The target is a DUF3775 domain-containing protein from Alphaproteobacteria.

Target sequence: MAETLQETEGDLSRDEITQEIESMNDEQKDALVALFWIGRGDAEPAEWEATKALARQQHDGLVSRYLLGQPEVGEFLTEGLERMLEFGVD

Starting antibody Fv, with the heavy chain (HC) and light chain (LC) each numbered sequentially: VH: EVQLVESGGGLVQPGGSLRLSCAASGFNVSLYTMHWVRQAPGKGLEWVASIFSLLGFTSYADSVKGRFTISADTSKNTAYLQMNSLRAEDTAVYYCARGRPLYSLYSILRYEGESQYWGQGTLVTVSS VL: DIQMTQSPSSLSASVGDRVTITCRASQSIYSYLAWYQQKPGKAPKLLIYSASSLQSGVPSRFSGSRSGTDFTLTISSLQPEDFATYYCQQSYSSPLTFGQGTKVEIK

Folding the sequences together gives this model.
Amino acid sequence: MAETLQETEGDLSRDEITQEIESMNDEQKDALVALFWIGRGDAEPAEWEATKALARQQHDGLVSRYLLGQPEVGEFLTEGLERMLEFGVD
Amino acid sequence: EVQLVESGGGLVQPGGSLRLSCAASGFNVSLYTMHWVRQAPGKGLEWVASIFSLLGFTSYADSVKGRFTISADTSKNTAYLQMNSLRAEDTAVYYCARGRPLYSLYSILRYEGESQYWGQGTLVTVSS
Amino acid sequence: DIQMTQSPSSLSASVGDRVTITCRASQSIYSYLAWYQQKPGKAPKLLIYSASSLQSGVPSRFSGSRSGTDFTLTISSLQPEDFATYYCQQSYSSPLTFGQGTKVEIK
């Protein structure tokens, strides 16, 4: 479980994750949600700007509550960044 | 290949302004943490600022907060450091650096950054 | 702010010697610690990341280790090209502070 060991070293608690997300401005929260959706497969990297705009429009509660209510939020955020990196490679 | 080329350094009077550029190739600047690190003549390394453009994060050293602004322009694949209200103690070689890929929830939320690739630096001299 | 206390500030050693350089963090930074080499007139070069992971292209004579908040860079057999100044940097929390550097002189 090497991936789990790497993720648990220095990992934030759920309360710390909430605090980090709640300190973000709206643009940062929209980007975080968009990254999550791309990682989950709900959107494609090419749709980055549109996905952020959708996150803004559908924002009707606390982003921290939404994300922390989702299964595997950490895994989907890292997958989202990986997908963005693969898309951005020439 | 990853390359970083800094420009915009020069001689400026105290109170003046300069804008440094870090032109990047071989990667997308918005998908990595980008750093500015400076080194005064004969001195050690000092972190100045970081940006992770994808999520809109920036951070600054206390010595430059309110005076310096880090930014990036994805369409030009370039990071910038706008330096205002310059002081003699800002005299240094300024390096631009790219962080390692972010692979964990912690690193994404904190946009932590070892500096994996470095430019060759640009000299800023603040002198009357 | 996390202070990085690096020692020694300088050392002299012969080719073939084992060299160790230490950094101590003022609080836990887990393994978020990098080592850099800088030669005169050149940009720094990443040697070690995550306390002990060797950056690609760096010779295997370089290694890093951690014990609590104490970190060590080791050069197992010093070579002439290893004359340089070495810096640690914590990458756990902003400000991303560096140690003050260790100048390694050959001979």

All structures and binding effects described here are inferred by computation rather than observed in experiments.

The first step makes the replacements HC F52->L and HC G56->R, both in CDR-H2, and the variant is predicted to bind far worse than the starting design. HC F52 rests against target L81, whereas the smaller leucine finds no lasting contact. HC R56 keeps the backbone hydrogen bond to target Q28 and adds a salt bridge to target E27. The lost aromatic packing is the likelier cost, and the new charge pair does not rescue the variant. The starting design remains the current lead.

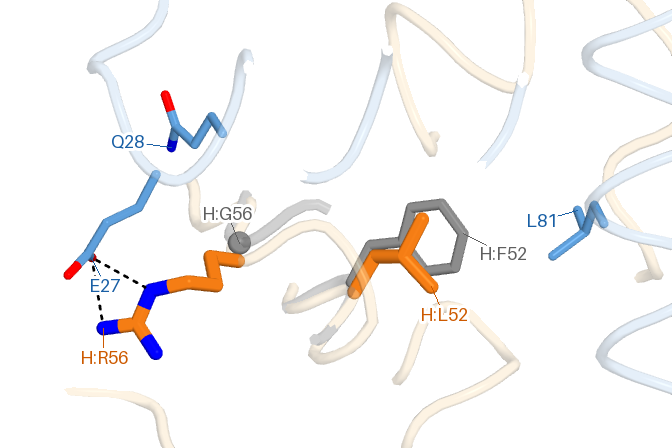
HC F52->L and HC G56->R near target E27, Q28 and L81, with old side chains gray, new ones orange and target residues blue. In every panel, a dashed line is a polar contact in that particular model; the description keeps to bonds found in a majority of the models.

The next step pairs HC G56->L with HC L102->F in CDR-H3. The predicted effect is about neutral. HC L56 preserves the hydrogen bond to target Q28 and lays its side chain against target E27 and Q28, while HC F102 settles on target L81, which the leucine only grazed. More contact does not automatically mean a better design, and neither replacement is kept.

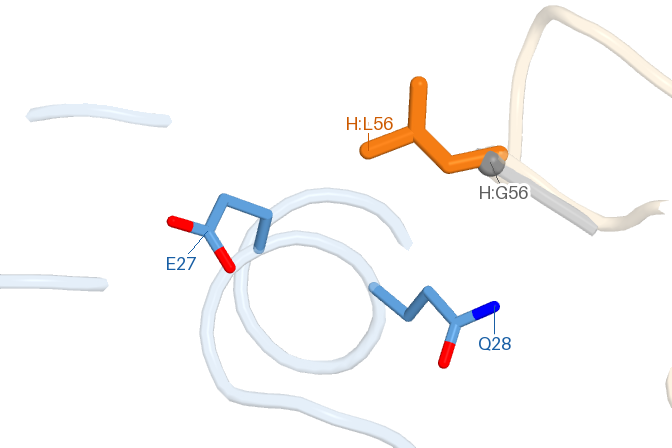
HC G56->L beside target E27 and Q28.

With HC F52->I and HC Y106->F, the design is far inferior by the score. No reliable pose emerges, so only the old contacts can be read: HC F52 on target L81, and HC Y106, in CDR-H3, on target L12. The second replacement removes just a hydroxyl, while the first removes a whole ring, which again casts suspicion on HC position 52 without isolating it.

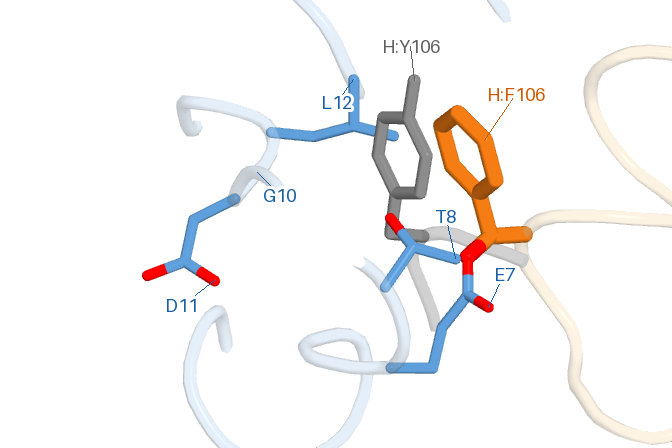
HC Y106->F near target E7, T8, G10, D11 and L12.

Combining HC L109->N in CDR-H3 with LC S31->D in CDR-L1 has a negative predicted effect. HC L109 lies against the nonpolar target residues I17 and L32. Asparagine leaves them for target L12 and a hydrogen bond to target E20, and the pose shifts, pulling HC I108 off target L77 and T78. LC D31 loses the serine's faint touch on target E9, perhaps through repulsion between like charges. A hydrogen bond seems a poor trade for hydrophobic packing here.

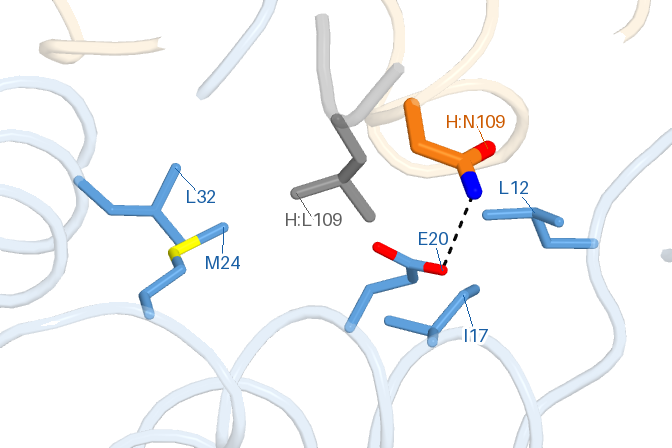
HC L109->N among target L12, I17, E20, M24 and L32.

HC L31->P in CDR-H1 comes together with LC Y32->F in CDR-L1, and the result is predicted to bind much worse. The complex cannot be modelled with confidence. In the current lead, HC L31 covers target M84 and L85, while LC Y32 only brushes target E9 and G10. Proline has less reach than leucine and constrains the backbone, so it may disturb both the contact and the loop.

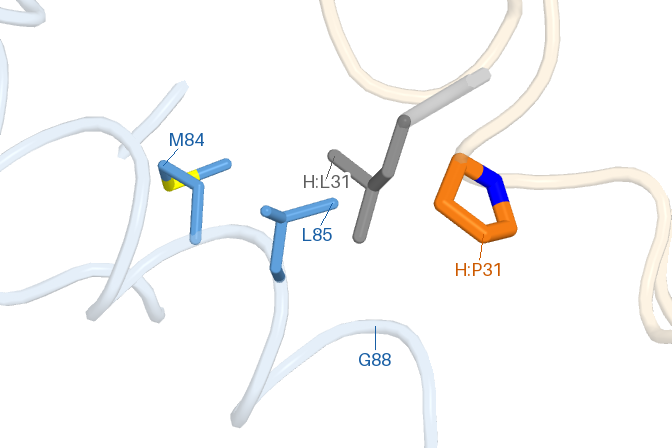
HC L31->P near target M84, L85 and G88.

For HC F57->G in CDR-H2 and HC R110->Q in CDR-H3, the score is essentially level with the current lead, which stays in place. HC F57 had leaned on target M24 and Q28, and glycine scarcely reaches Q28. Glutamine gives up the arginine's salt bridge to target E20. Since both losses are tolerated together, these interactions probably contribute less than their appearance suggests.

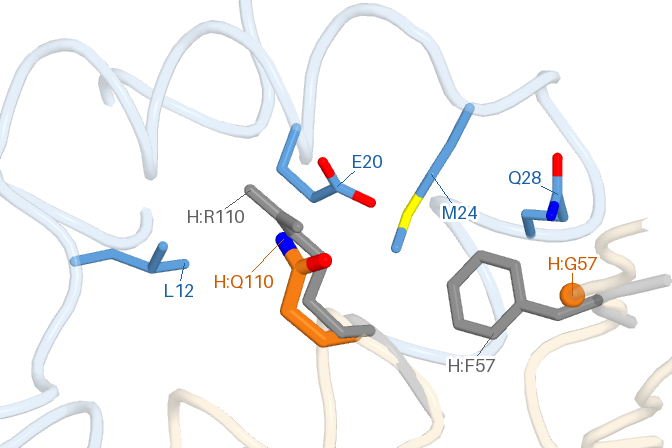
HC R110->Q and HC F57->G with target L12, E20, M24 and Q28.

The step that joins HC Y32->L in CDR-H1 to HC F52->I has a strongly negative predicted effect. Leucine keeps the tyrosine's contact with target L85, but HC I52 holds no stable contact, and nearby HC L55 slips off target L32. Both leucine and isoleucine have now fallen short of target L81 from HC position 52, suggesting that the reach and flat face of the ring matter beyond simple hydrophobicity.

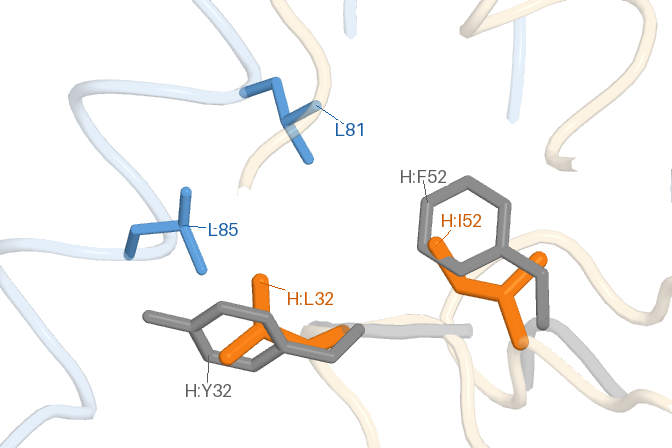
HC Y32->L and HC F52->I near target L81 and L85.

Next come HC L54->F in CDR-H2 and HC L109->G. This variant is far inferior by the score and has no dependable pose. HC L54 normally sits against target W48, where a ring may be too bulky. Glycine removes the whole side chain that meets target I17 and L32, and also makes CDR-H3 more flexible. Either change could be responsible.

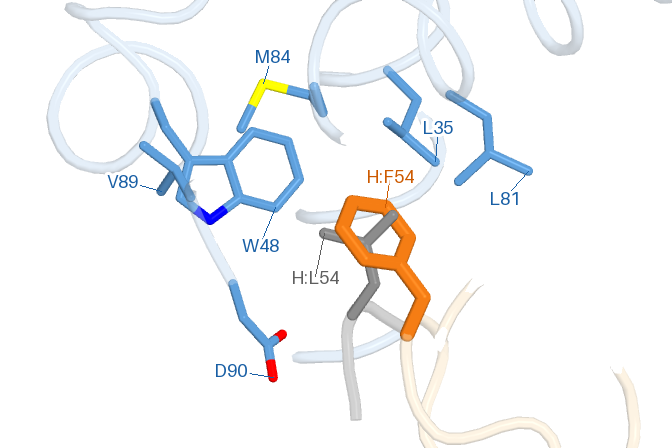
HC L54->F near target L35, W48, L81, M84, V89 and D90.

When HC F57->L accompanies HC L109->G, predicted binding is again much worse, and the placement of the antibody is uncertain. The original residues contact target M24 and Q28, and target I17 and L32, respectively. Because an earlier variant tolerated even glycine at HC position 57, the missing leucine at HC position 109 is the more plausible cause.

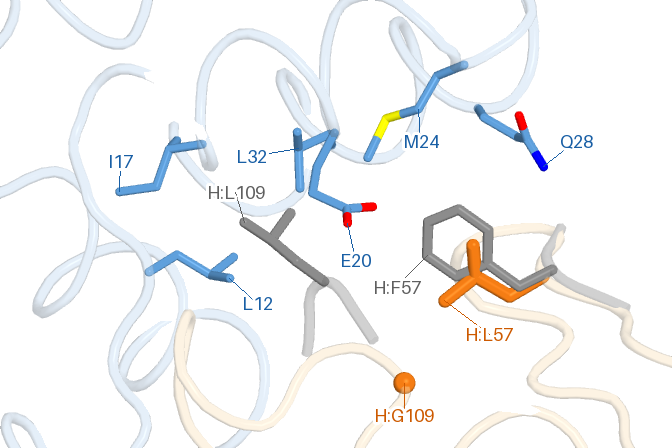
HC L109->G and HC F57->L, laid onto the earlier design's pose, with target L12, I17, E20, M24, Q28 and L32.

Another step brings together HC L54->F and HC Y106->F. The predicted effect is negative and large, with no trustworthy pose to show what becomes of the contacts with target W48 and L12. Both replacements look mild and each has appeared in a failing pair before, so crowding near target W48 and loss of the tyrosine hydroxyl both remain possible explanations.

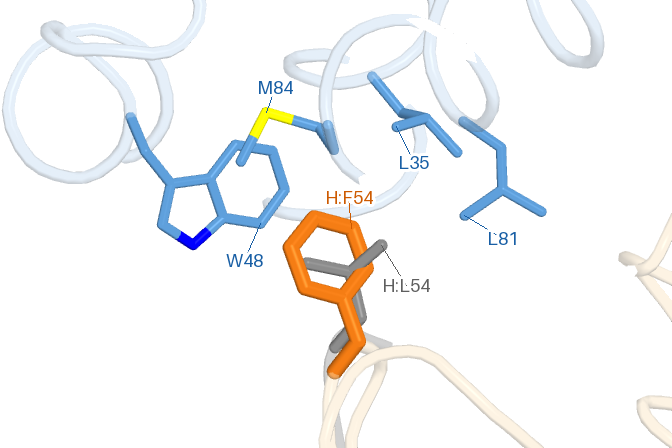
HC L54->F beside target L35, W48, L81 and M84.

HC F57->Y and LC Y32->F yield a design that is inferior by the score. One position gains a hydroxyl and the other loses one. HC Y57 leaves target M24 and only skims Q28, while LC F32 loses the light touch on target E9 and G10. These contacts explain the result poorly, as a similar loss at HC position 57 was tolerated earlier.

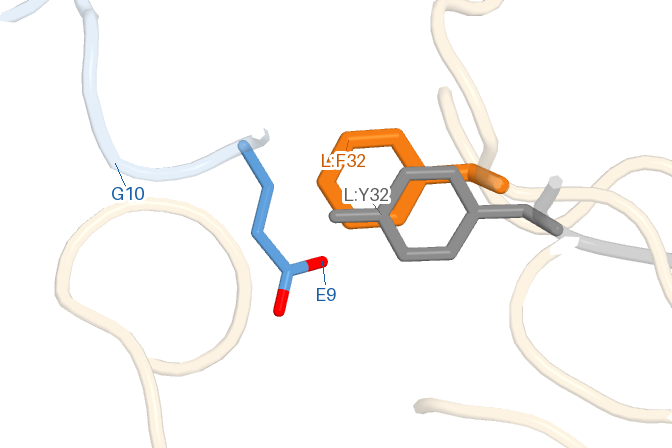
LC Y32->F near target E9 and G10.

The pair HC L55->V, in CDR-H2, and LC Y32->S is predicted to bind far worse. Leucine spans target A31 and L32, but the shorter valine reaches only A31. LC S32 makes no persistent contact, and HC L105 in CDR-H3 comes away from target I17. Side-chain length probably matters at HC position 55, although every variant lacking LC Y32 has also lost ground.

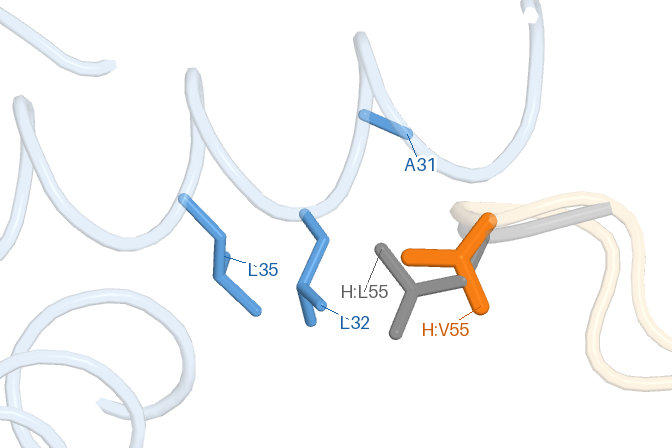
HC L55->V facing target A31, L32 and L35.

Within CDR-H3, HC Y106->V is combined with HC I108->W, and the predicted effect is negative. Valine still meets target L12. Tryptophan retains the isoleucine's contacts with target L77 and L81 but exchanges T78 for L35. Although HC Y103 gains a backbone hydrogen bond to target T78, HC L105 loses target I17 and G74, and HC L109 also loses I17. The large ring appears to reseat the loop at its neighbors' expense.

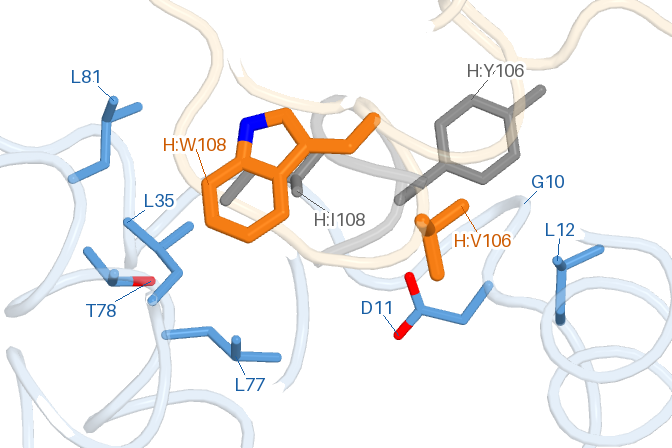
HC I108->W and HC Y106->V with target G10, D11, L12, L35, L77, T78 and L81.

With HC L55->E and HC L109->V, the variant is far inferior by the score, and no convincing pose is found. Both original leucines touch target L32, with HC L55 also on A31 and HC L109 on I17. Putting a charge against this nonpolar surface while shortening the other side chain plausibly undermines the same patch from two directions.

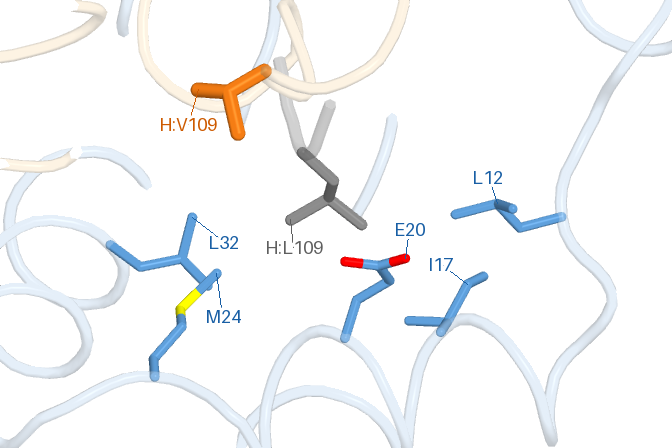
HC L109->V, laid onto the earlier design's pose, with target L12, I17, E20, M24 and L32.

HC S53->D and HC G56->L, both in CDR-H2, give a design predicted to bind better. HC L56 rests on target E27 and keeps the backbone hydrogen bond to Q28. HC L54 now reaches target L35 as well, while the salt bridge from LC framework residue R66 to target E9 drops out. Neither serine nor aspartate at HC position 53 holds a target contact, so any benefit there is presumably indirect. As HC G56->L was also part of a neutral pair, the credit cannot be assigned to it alone. Both replacements are carried forward in the current lead.

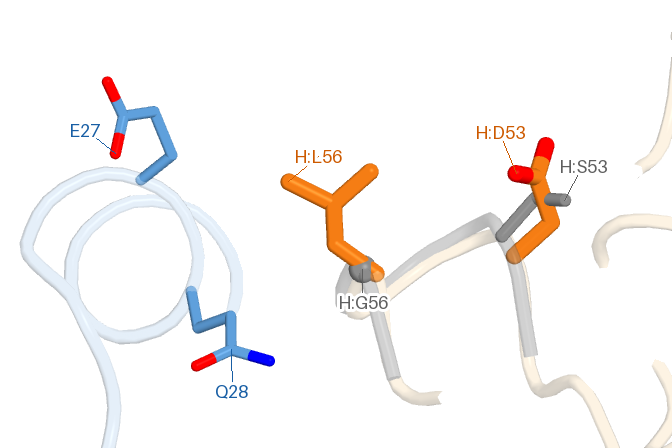
HC G56->L and HC S53->D near target E27 and Q28.

On this background, HC F57->M and HC R110->I leave predicted binding about unchanged. Methionine touches target M24 and Q28 more lightly than the ring did. Isoleucine trades the salt bridge to target E20 for packing against L12 and E20. Once more, these two positions accept quite different chemistry, but the current lead keeps its own residues.

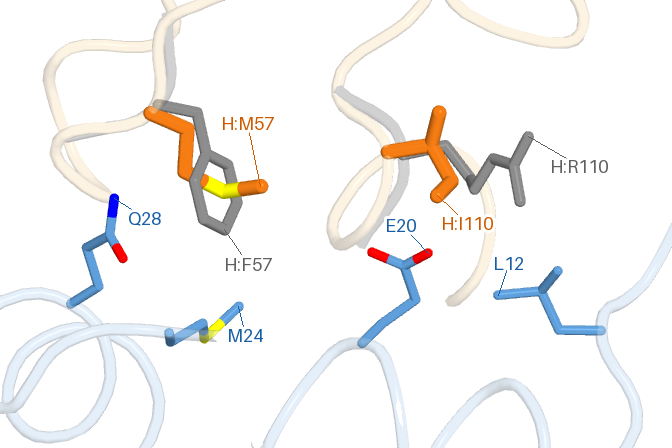
HC R110->I and HC F57->M with target L12, E20, M24 and Q28.

For the adjacent replacements HC L54->I and HC L55->P, the predicted effect is strongly negative, and the complex has no reliable pose. In the current lead, HC L54 lies against target L35 and W48, and HC L55 against target A31 and L32. Isoleucine branches closer to the backbone and proline restricts it, so together they may distort the tip of CDR-H2 while remaining nonpolar.

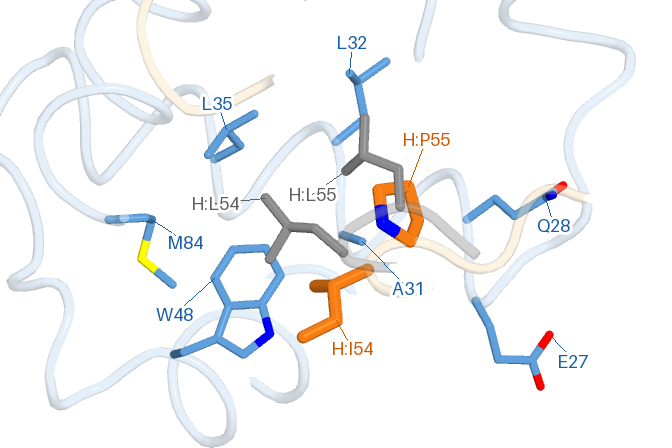
HC L54->I and HC L55->P, laid onto the earlier design's pose, with target E27, Q28, A31, L32, L35, W48 and M84.

A further step pairs HC F57->L with HC P101->R in CDR-H3, and the design is superior by the score. HC L57 keeps contact with target Q28 but lets go of M24. Where proline had no regular partner, HC R101 forms a salt bridge with target E82 and lies against L85. Arginine suits this spot, offering a charged tip for the acid and an aliphatic stem for the leucine. It is the likelier source of the gain, though it is not tested alone. Both replacements join the current lead.

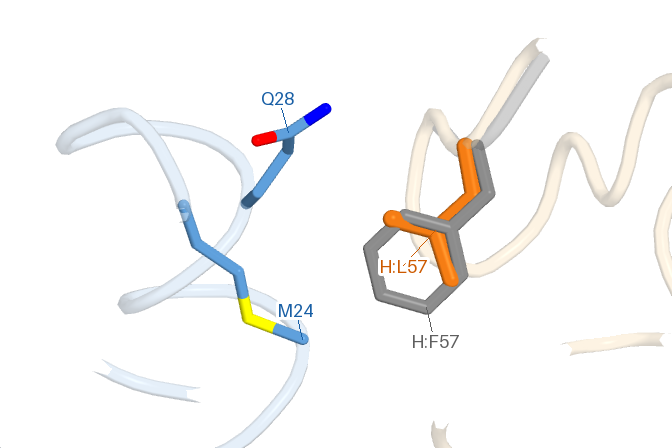
HC F57->L beside target M24 and Q28.

This is the best design overall. It carries HC S53->D, HC G56->L, HC F57->L and HC P101->R, and is predicted to bind far better than the starting design. Its interface is modelled with confidence and again includes the salt bridge between LC R66 and target E9.

Final sequence: VH: EVQLVESGGGLVQPGGSLRLSCAASGFNVSLYTMHWVRQAPGKGLEWVASIFDLLLLTSYADSVKGRFTISADTSKNTAYLQMNSLRAEDTAVYYCARGRRLYSLYSILRYEGESQYWGQGTLVTVSS VL: DIQMTQSPSSLSASVGDRVTITCRASQSIYSYLAWYQQKPGKAPKLLIYSASSLQSGVPSRFSGSRSGTDFTLTISSLQPEDFATYYCQQSYSSPLTFGQGTKVEIK

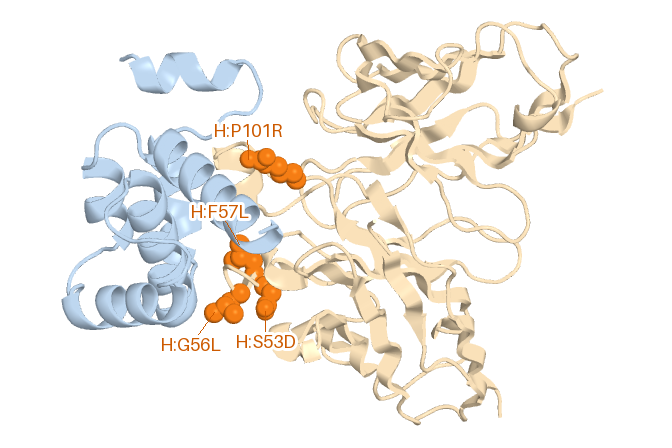
The whole final complex, with the target pale blue, the binder pale orange and side chains that differ from the start shown as orange spheres.

For this target, the predictions favor closely fitted nonpolar side chains from the HC against a largely helical surface. Since replacements were always paired, the preferences at single positions are inferences. In CDR-H2, they point to the ring of HC F52 on target L81, HC L54 on target L35 and W48, and HC L55 on target A31 and L32. In CDR-H3, they point to HC L109 on target I17 and L32 and the moderately sized HC I108 on target L77, T78 and L81. HC L105 on target I17 and G74, HC Y106 on target L12, and HC L31 and Y32 around target L85 complete this surface.

The predicted gains come with additions at positions that previously offered little side-chain contact: leucine at HC 56 against target E27, paired with aspartate at HC 53, and arginine at HC 101 for target E82 and L85. HC positions 57 and 110 are comparatively permissive, while LC Y32 is safest left alone despite its slight contact. The predictions argue against shortening the central hydrophobic side chains, making them polar, enlarging them to rings at HC 54 or 108, or introducing proline at HC 31 or 55.